Client: A tyrosine between a pair of valines and a loop marks the site on my target, a thioredoxin family protein from Eubacteriales.

The target: MEIKILGTGCPKCRTIEENLEIALKELNIKAEVTSEGKLAEIVRYGVMITPALAIDDKVVYAGGKALSVEELKDLLAAVQADQ

My starting antibody Fv: VH: QVQLVQSGAEVKKPGSSVKVSCKASGYNFTYLAISWVRQAPGQGLEYLGIIYPKDGDTNYNEKFKGRVTITADKSTSTAYMELSSLRSEDTAVYYCARHANLPFLINYSSFVWGQGTMVTVSS VL: DVVMTQSPLSLPVTLGQPASISCRSSQSLLNSNGITALYWFQQRPGQSPRRLIYEASNRYSGVPDRFSGSGSGTDFTLKISRVEAEDVGVYYCMQNIQVSYTFGQGTKLEIK

This is the structural model for those sequences.
Amino acid sequence: MEIKILGTGCPKCRTIEENLEIALKELNIKAEVTSEGKLAEIVRYGVMITPALAIDDKVVYAGGKALSVEELKDLLAAVQADQ
Amino acid sequence: QVQLVQSGAEVKKPGSSVKVSCKASGYNFTYLAISWVRQAPGQGLEYLGIIYPKDGDTNYNEKFKGRVTITADKSTSTAYMELSSLRSEDTAVYYCARHANLPFLINYSSFVWGQGTMVTVSS
Amino acid sequence: DVVMTQSPLSLPVTLGQPASISCRSSQSLLNSNGITALYWFQQRPGQSPRRLIYEASNRYSGVPDRFSGSGSGTDFTLKISRVEAEDVGVYYCMQNIQVSYTFGQGTKLEIK
Repeated sequence: MEIKILGTGCPKCRTIEENLEIALKELNIKAEVTSEGKLAEIVRYGVMITPALAIDDKVVYAGGKALSVEELKDLLAAVQADQ
Repeated sequence: QVQLVQSGAEVKKPGSSVKVSCKASGYNFTYLAISWVRQAPGQGLEYLGIIYPKDGDTNYNEKFKGRVTITADKSTSTAYMELSSLRSEDTAVYYCARHANLPFLINYSSFVWGQGTMVTVSS
Repeated sequence: DVVMTQSPLSLPVTLGQPASISCRSSQSLLNSNGITALYWFQQRPGQSPRRLIYEASNRYSGVPDRFSGSGSGTDFTLKISRVEAEDVGVYYCMQNIQVSYTFGQGTKLEIK
């Protein structure tokens, strides 16, 4: 599983990154996590507000809020259930 | 290979109750909701209620709130729907369905339906 | 409760011709995360419902590209560009803006 955080350098972006790492650890999910901070690349994903998340190159969240650890666990479990 | 396998058909008398099971496989049962929907013969789909297996939290359609009970057993990955005080108009196919019910999740669908359980209520 | 209204309720179509099904909601289905909580399901005769479209316009994996969804706010449409024999069945729209989700009445698609 490859997870890309769209957006860097903002407080919400750092918070979602921290929460994501906790969520992955608590679910024992092995994932490669990277960040994309370049606006041109973020727009290429069709995202207009950050932070956003892409999993295996598909945007699964673009709400611009730092999701909680529990919200991220729910999201990860939902994505895994259909893979 | 996600599957929702429901218990077999039931024939019940008015005034009794029925308990339908829905066994889930191929995903983490704890983290996705199971909901129940019914369909009377020749009619449309009607929501009964939902359970979140992680904490056992439930929500019921107000029409059924006094008669329907939904439970989940995490150790067997099985959800249950019990309908009490059965009437002839409760004759229907009862479906379970799994879904994420996450308002912030986009570009993703987790909806999966069980095969249905026919419940016939007759004198 | 959010009321979902479909039209037509019965839709006879000639094989190979387009079909269009309307769904209206009693309130906007756009949530605070910018997602339209509108889903389409197909139920073939004698089968359980099958997912077709999520978030108003996205086809689920394995759904033929002749199916398309559109719309926003309160007005939605399911289109089949070229009806095939296996498309016979009842089509339901569903809202999930609320936890207690509701369905349209269903549209029965038949081959003339």

Consultant: That is Tyr61, near an acidic helix. H: and L: mark the antibody's heavy and light chains, each numbered sequentially; target residues have no prefix. Every structure and outcome here reflects a computed prediction, with nothing measured in a lab.

Client: Assume L:N33Y is introduced. Is binding predicted to drop?

Consultant: No, it's predicted to rise sharply, making this the running best. Neither residue at this CDR-L1 position holds a steady target contact in this comparison, so the contacts don't explain the gain.

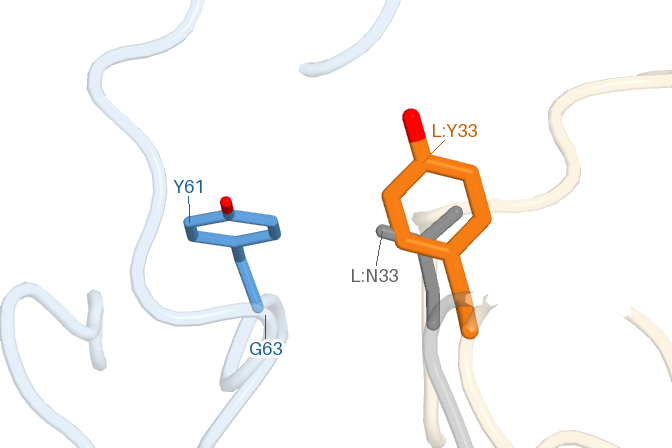
L:N33Y near Tyr61 and Gly63, with the old side chain gray, the new one orange and target residues blue. Each close-up shows one of several predicted models, with close polar atoms joined by dashes; the description keeps to bonds found in a majority of the models.

Client: What's your verdict on H:Y31T/H:L105I/H:I106T/H:N107D: help, hindrance or neither?

Consultant: A large predicted hindrance. In the running best, H:Tyr31 rests on Ala77, while CDR-H3 residues 105 to 107 follow the strand from Lys58 to Tyr61, hydrogen-bonding to its backbone. The variant can't be placed reliably, and no single change can be blamed.

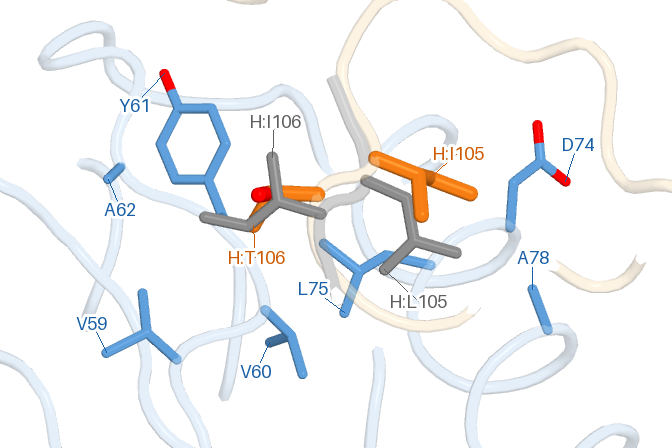
H:I106T/H:L105I with Val59, Val60, Tyr61 and Leu75.

Client: Before I order H:L102R, does it hurt binding?

Consultant: Yes, predicted binding suffers. H:Leu102 in CDR-H3 lies against Asp74. Arginine makes salt bridges to both Glu71 and Asp74, but these may not repay the cost of stripping water from the charges.

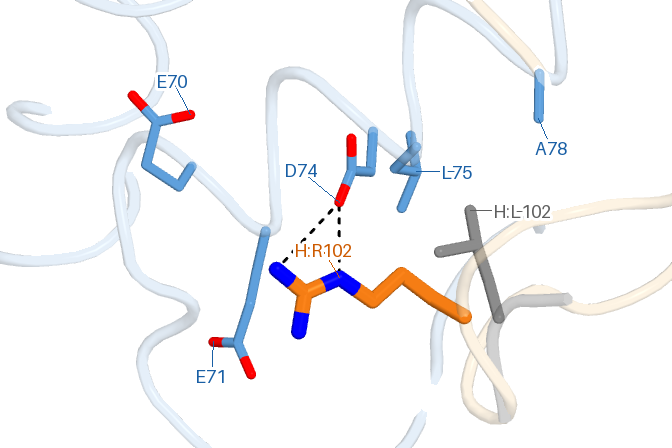
H:L102R beside Glu71, Asp74 and Leu75.

Client: How would H:L102A change engagement?

Consultant: It weakens modelled engagement. Alanine still touches Asp74, and L:Tyr33 gains a hydrogen bond to Glu71. With arginine also losing, I infer that this position prefers nonpolar bulk.

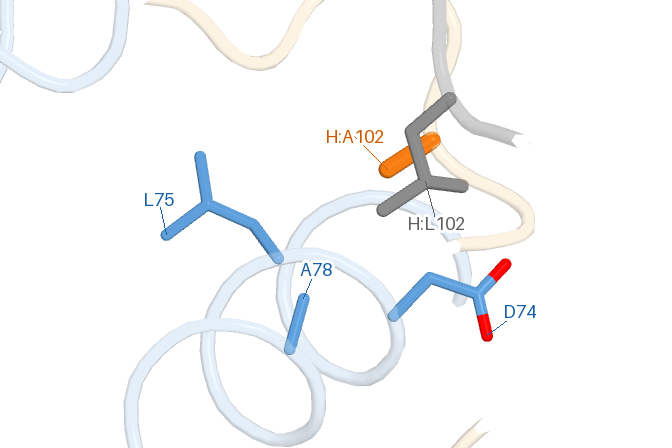
H:L102A with Asp74, Leu75 and Ala78.

Client: Classify H:Y108A: affinity-enhancing, affinity-reducing or neutral?

Consultant: Strongly affinity-reducing, by prediction. This CDR-H3 tyrosine spans Lys58, Val60, Val79 and Asp82; alanine manages Ala78 and a backbone hydrogen bond to Asp82. Despite some new contacts elsewhere, H:Leu102 leaves Asp74 and H:Ile106 loses its backbone bond to Val60. The ring may brace the whole loop.

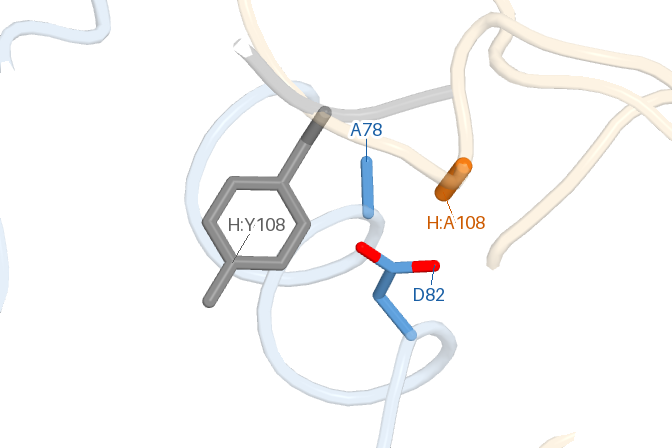
H:Y108A near Ala78 and Asp82, with the old binder laid onto the new pose.

Client: Suppose H:L32P/H:L105T/H:I106L/H:Y108F goes in. Does predicted binding drop?

Consultant: Yes, it's predicted to drop steeply, and no trustworthy arrangement emerges. The replaced residues include H:Leu32, against Ala78 and Ala81, and H:Leu105, against Val60 and Leu75. Proline could distort CDR-H1, and threonine offers less nonpolar surface, but the four effects can't be separated.

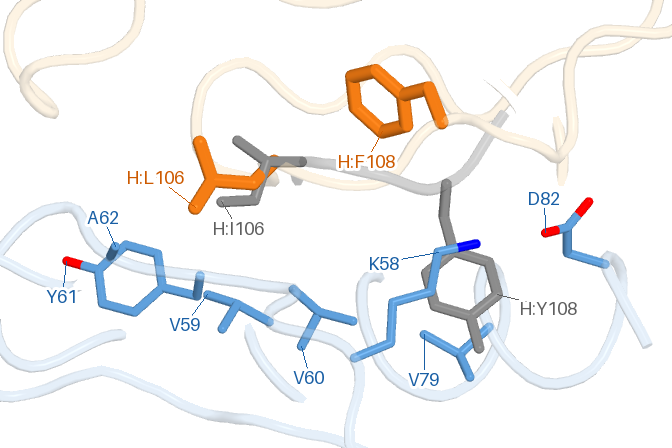
H:I106L/H:Y108F with Val59, Val60, Val79 and Asp82.

Client: Is H:I106R a help, a hindrance or neither?

Consultant: A predicted help, and it joins L:N33Y in the running best. Arginine keeps isoleucine's contacts with Val59 and Val60, including the backbone hydrogen bond, and trades Tyr61 for Ala62. Its long stem plausibly covers the strand while the charge stays near water; no salt bridge appears.

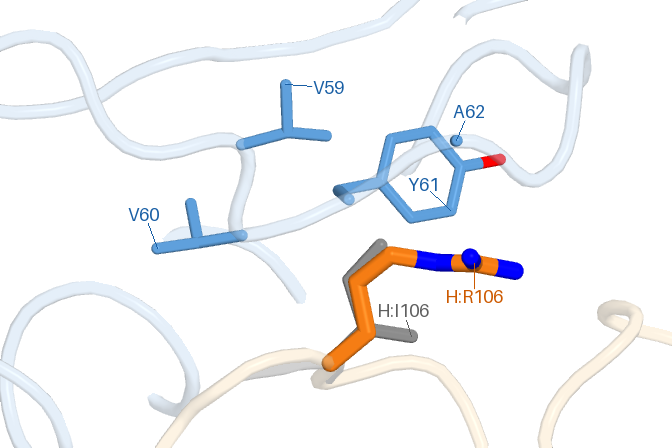
H:I106R alongside Val59, Val60, Tyr61 and Ala62.

Client: Would putting H:S109R on the order sheet cost me binding?

Consultant: No, it's predicted to be essentially neutral, so the running best stands. This CDR-H3 serine only grazes Asp82, and arginine finds no lasting partner despite that nearby acid.

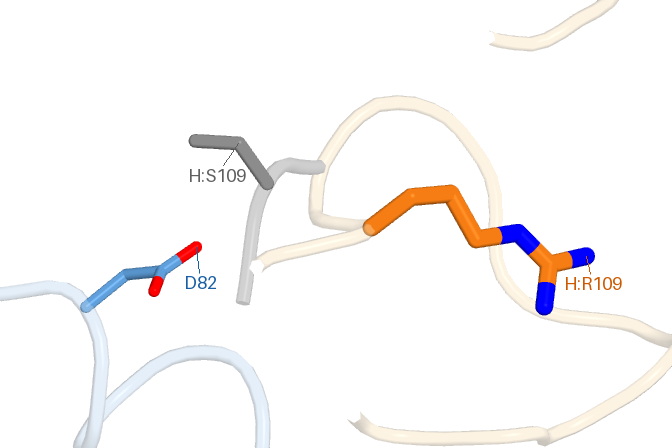
H:S109R near Asp82.

Client: What does H:F104R/H:L105M/H:R106I/H:N107F do to engagement?

Consultant: It greatly weakens predicted engagement. H:Phe104 normally nestles among Tyr61, Leu67, Glu71 and Leu75, whereas arginine just brushes Glu71. The binder shifts, and its residues 105 to 107 lose the strand. Charge probably suits that largely nonpolar pocket poorly, though this design doesn't isolate it.

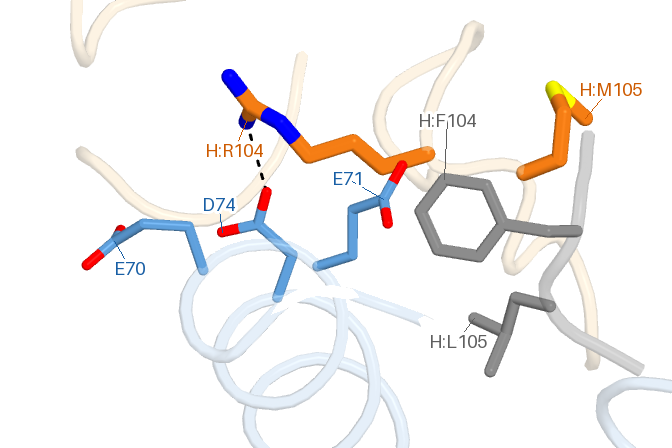
H:F104R/H:L105M near Glu70, Glu71 and Asp74, with the old binder laid onto the new pose.

Client: How would you classify L:Y33R for affinity?

Consultant: Severely affinity-reducing in the prediction. In the current running best, L:Tyr33 leans on Tyr61; with arginine, the complex has no dependable placement. Since tyrosine also beats asparagine, an aromatic ring seems valuable here.

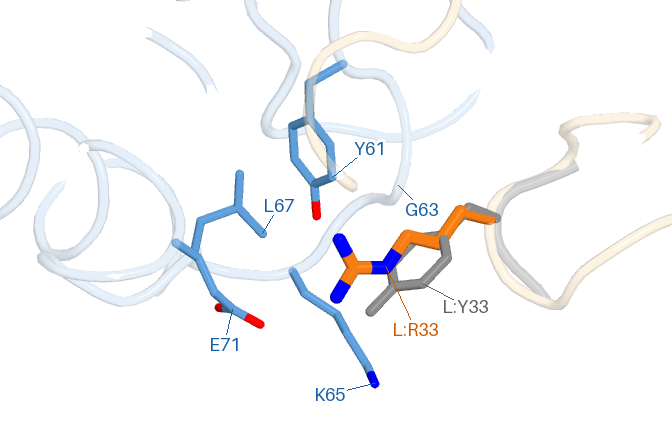
L:Y33R near Tyr61, Lys65 and Leu67, with the variant laid onto the earlier design's pose.

Client: Assume H:L102I instead. Is binding expected to fall?

Consultant: No, it's predicted to stay level, and leucine stays. Isoleucine meets Asp74 just as leucine does, which fits a preference for a nonpolar side chain of this size.

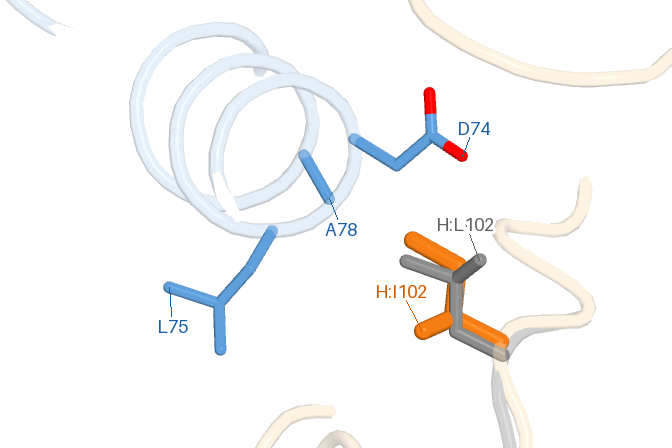
H:L102I with Asp74, Leu75 and Ala78.

Client: Could you give me your verdict on H:K54R?

Consultant: Neither help nor hindrance, as modelled, so it isn't kept. H:Lys54 in CDR-H2 forms salt bridges with Glu70 and Asp74, while arginine pairs only with Asp74. Either positive side chain appears adequate.

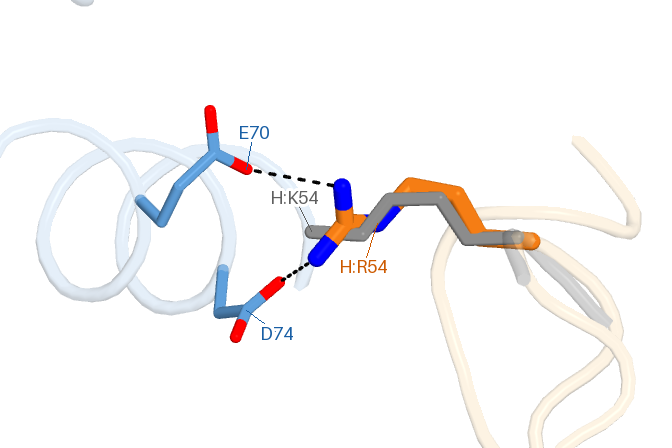
H:K54R beside Glu70 and Asp74.

Client: Before I order H:L102K/H:N107F/H:Y108N/L:Y33W, does it hurt?

Consultant: Yes, predicted binding suffers badly. Lysine pairs with Asp74, and tryptophan reaches beyond Tyr61 to Lys65 and Leu67. But H:Phe107 touches Val60 without asparagine's hydrogen bonds to Lys58 and Val59, and H:Asn108 gives up Val79 and Asp82. Those losses may dominate; tryptophan's own effect is unknown.

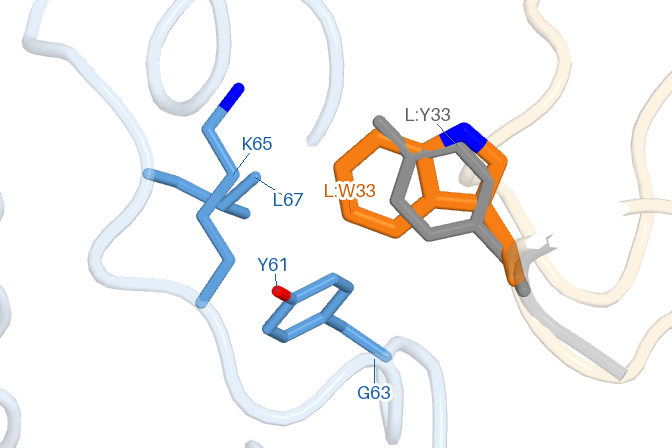
L:Y33W with Tyr61, Gly63, Lys65 and Leu67.

Client: How would H:T30P/H:A33S/H:F104Y/L:Y60H alter engagement?

Consultant: It strengthens predicted engagement, and all four changes enter the running best. H:Tyr104 keeps phenylalanine's pocket contacts and adds a hydrogen bond to the Glu71 backbone. The other three positions, in CDR-H1 and CDR-L2, have no persistent target contact in either design.

Elsewhere, H:Tyr52 gains a hydrogen bond to Asp74, and H:Tyr31 exchanges Gln80 and Ala81 for Leu27. The added hydroxyl at 104 is a plausible contributor, but the credit belongs to the set.

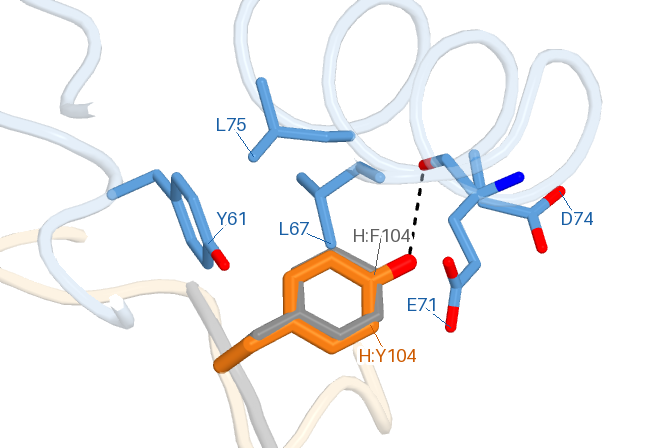
H:F104Y among Tyr61, Leu67, Glu71 and Leu75.

Client: Is H:R106D affinity-enhancing, affinity-reducing or neutral?

Consultant: Strongly affinity-reducing, as computed. Aspartate loses arginine's hold on Val59, Val60 and Ala62. H:Asn107 loses its strand hydrogen bonds too, and H:Tyr27 leaves Ala81. A short acid probably lacks the nonpolar surface that both isoleucine and arginine supply.

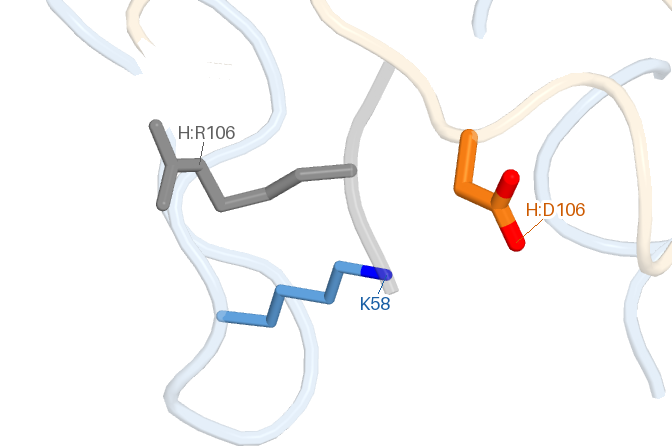
H:R106D with Lys58, the old binder laid onto the new pose.

Client: Which design comes out best overall?

Consultant: The one carrying H:T30P/H:A33S/H:F104Y/H:I106R/L:N33Y/L:Y60H. It is predicted to bind far better than the start, with a confidently modelled interface.

Its sequence: VH: QVQLVQSGAEVKKPGSSVKVSCKASGYNFPYLSISWVRQAPGQGLEYLGIIYPKDGDTNYNEKFKGRVTITADKSTSTAYMELSSLRSEDTAVYYCARHANLPYLRNYSSFVWGQGTMVTVSS VL: DVVMTQSPLSLPVTLGQPASISCRSSQSLLNSYGITALYWFQQRPGQSPRRLIYEASNRHSGVPDRFSGSGSGTDFTLKISRVEAEDVGVYYCMQNIQVSYTFGQGTKLEIK

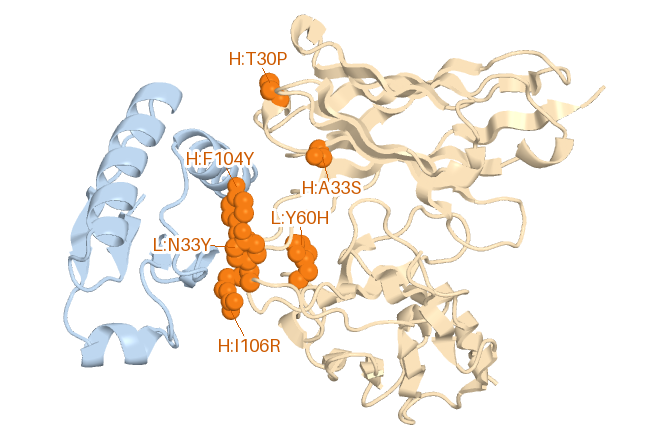
The whole final complex, with the target pale blue, the binder pale orange and side chains that differ from the start as orange spheres.

Client: So what does this target want from a binder?

Consultant: The predictions favor a CDR-H3 that grips both strand and helix. That means an aromatic at H:104 in the pocket by Tyr61 and Leu75, leucine or isoleucine at H:102, and H:Tyr108 against Val79. Along the strand, they favor H:Arg106 over isoleucine, with its backbone bonded to Val60. H:Leu105 and H:Asn107 add packing and hydrogen bonds, though neither is changed alone. Around that core, they favor tyrosine at L:33 and accept lysine or arginine at H:54.

They argue against alanine at H:102 or H:108, aspartate at H:106, arginine at L:33, and rewriting several CDR-H3 contacts at once. Nor does the acidic helix reward every added positive charge: arginine brings no predicted gain at H:109 and a loss at H:102, even with new salt bridges.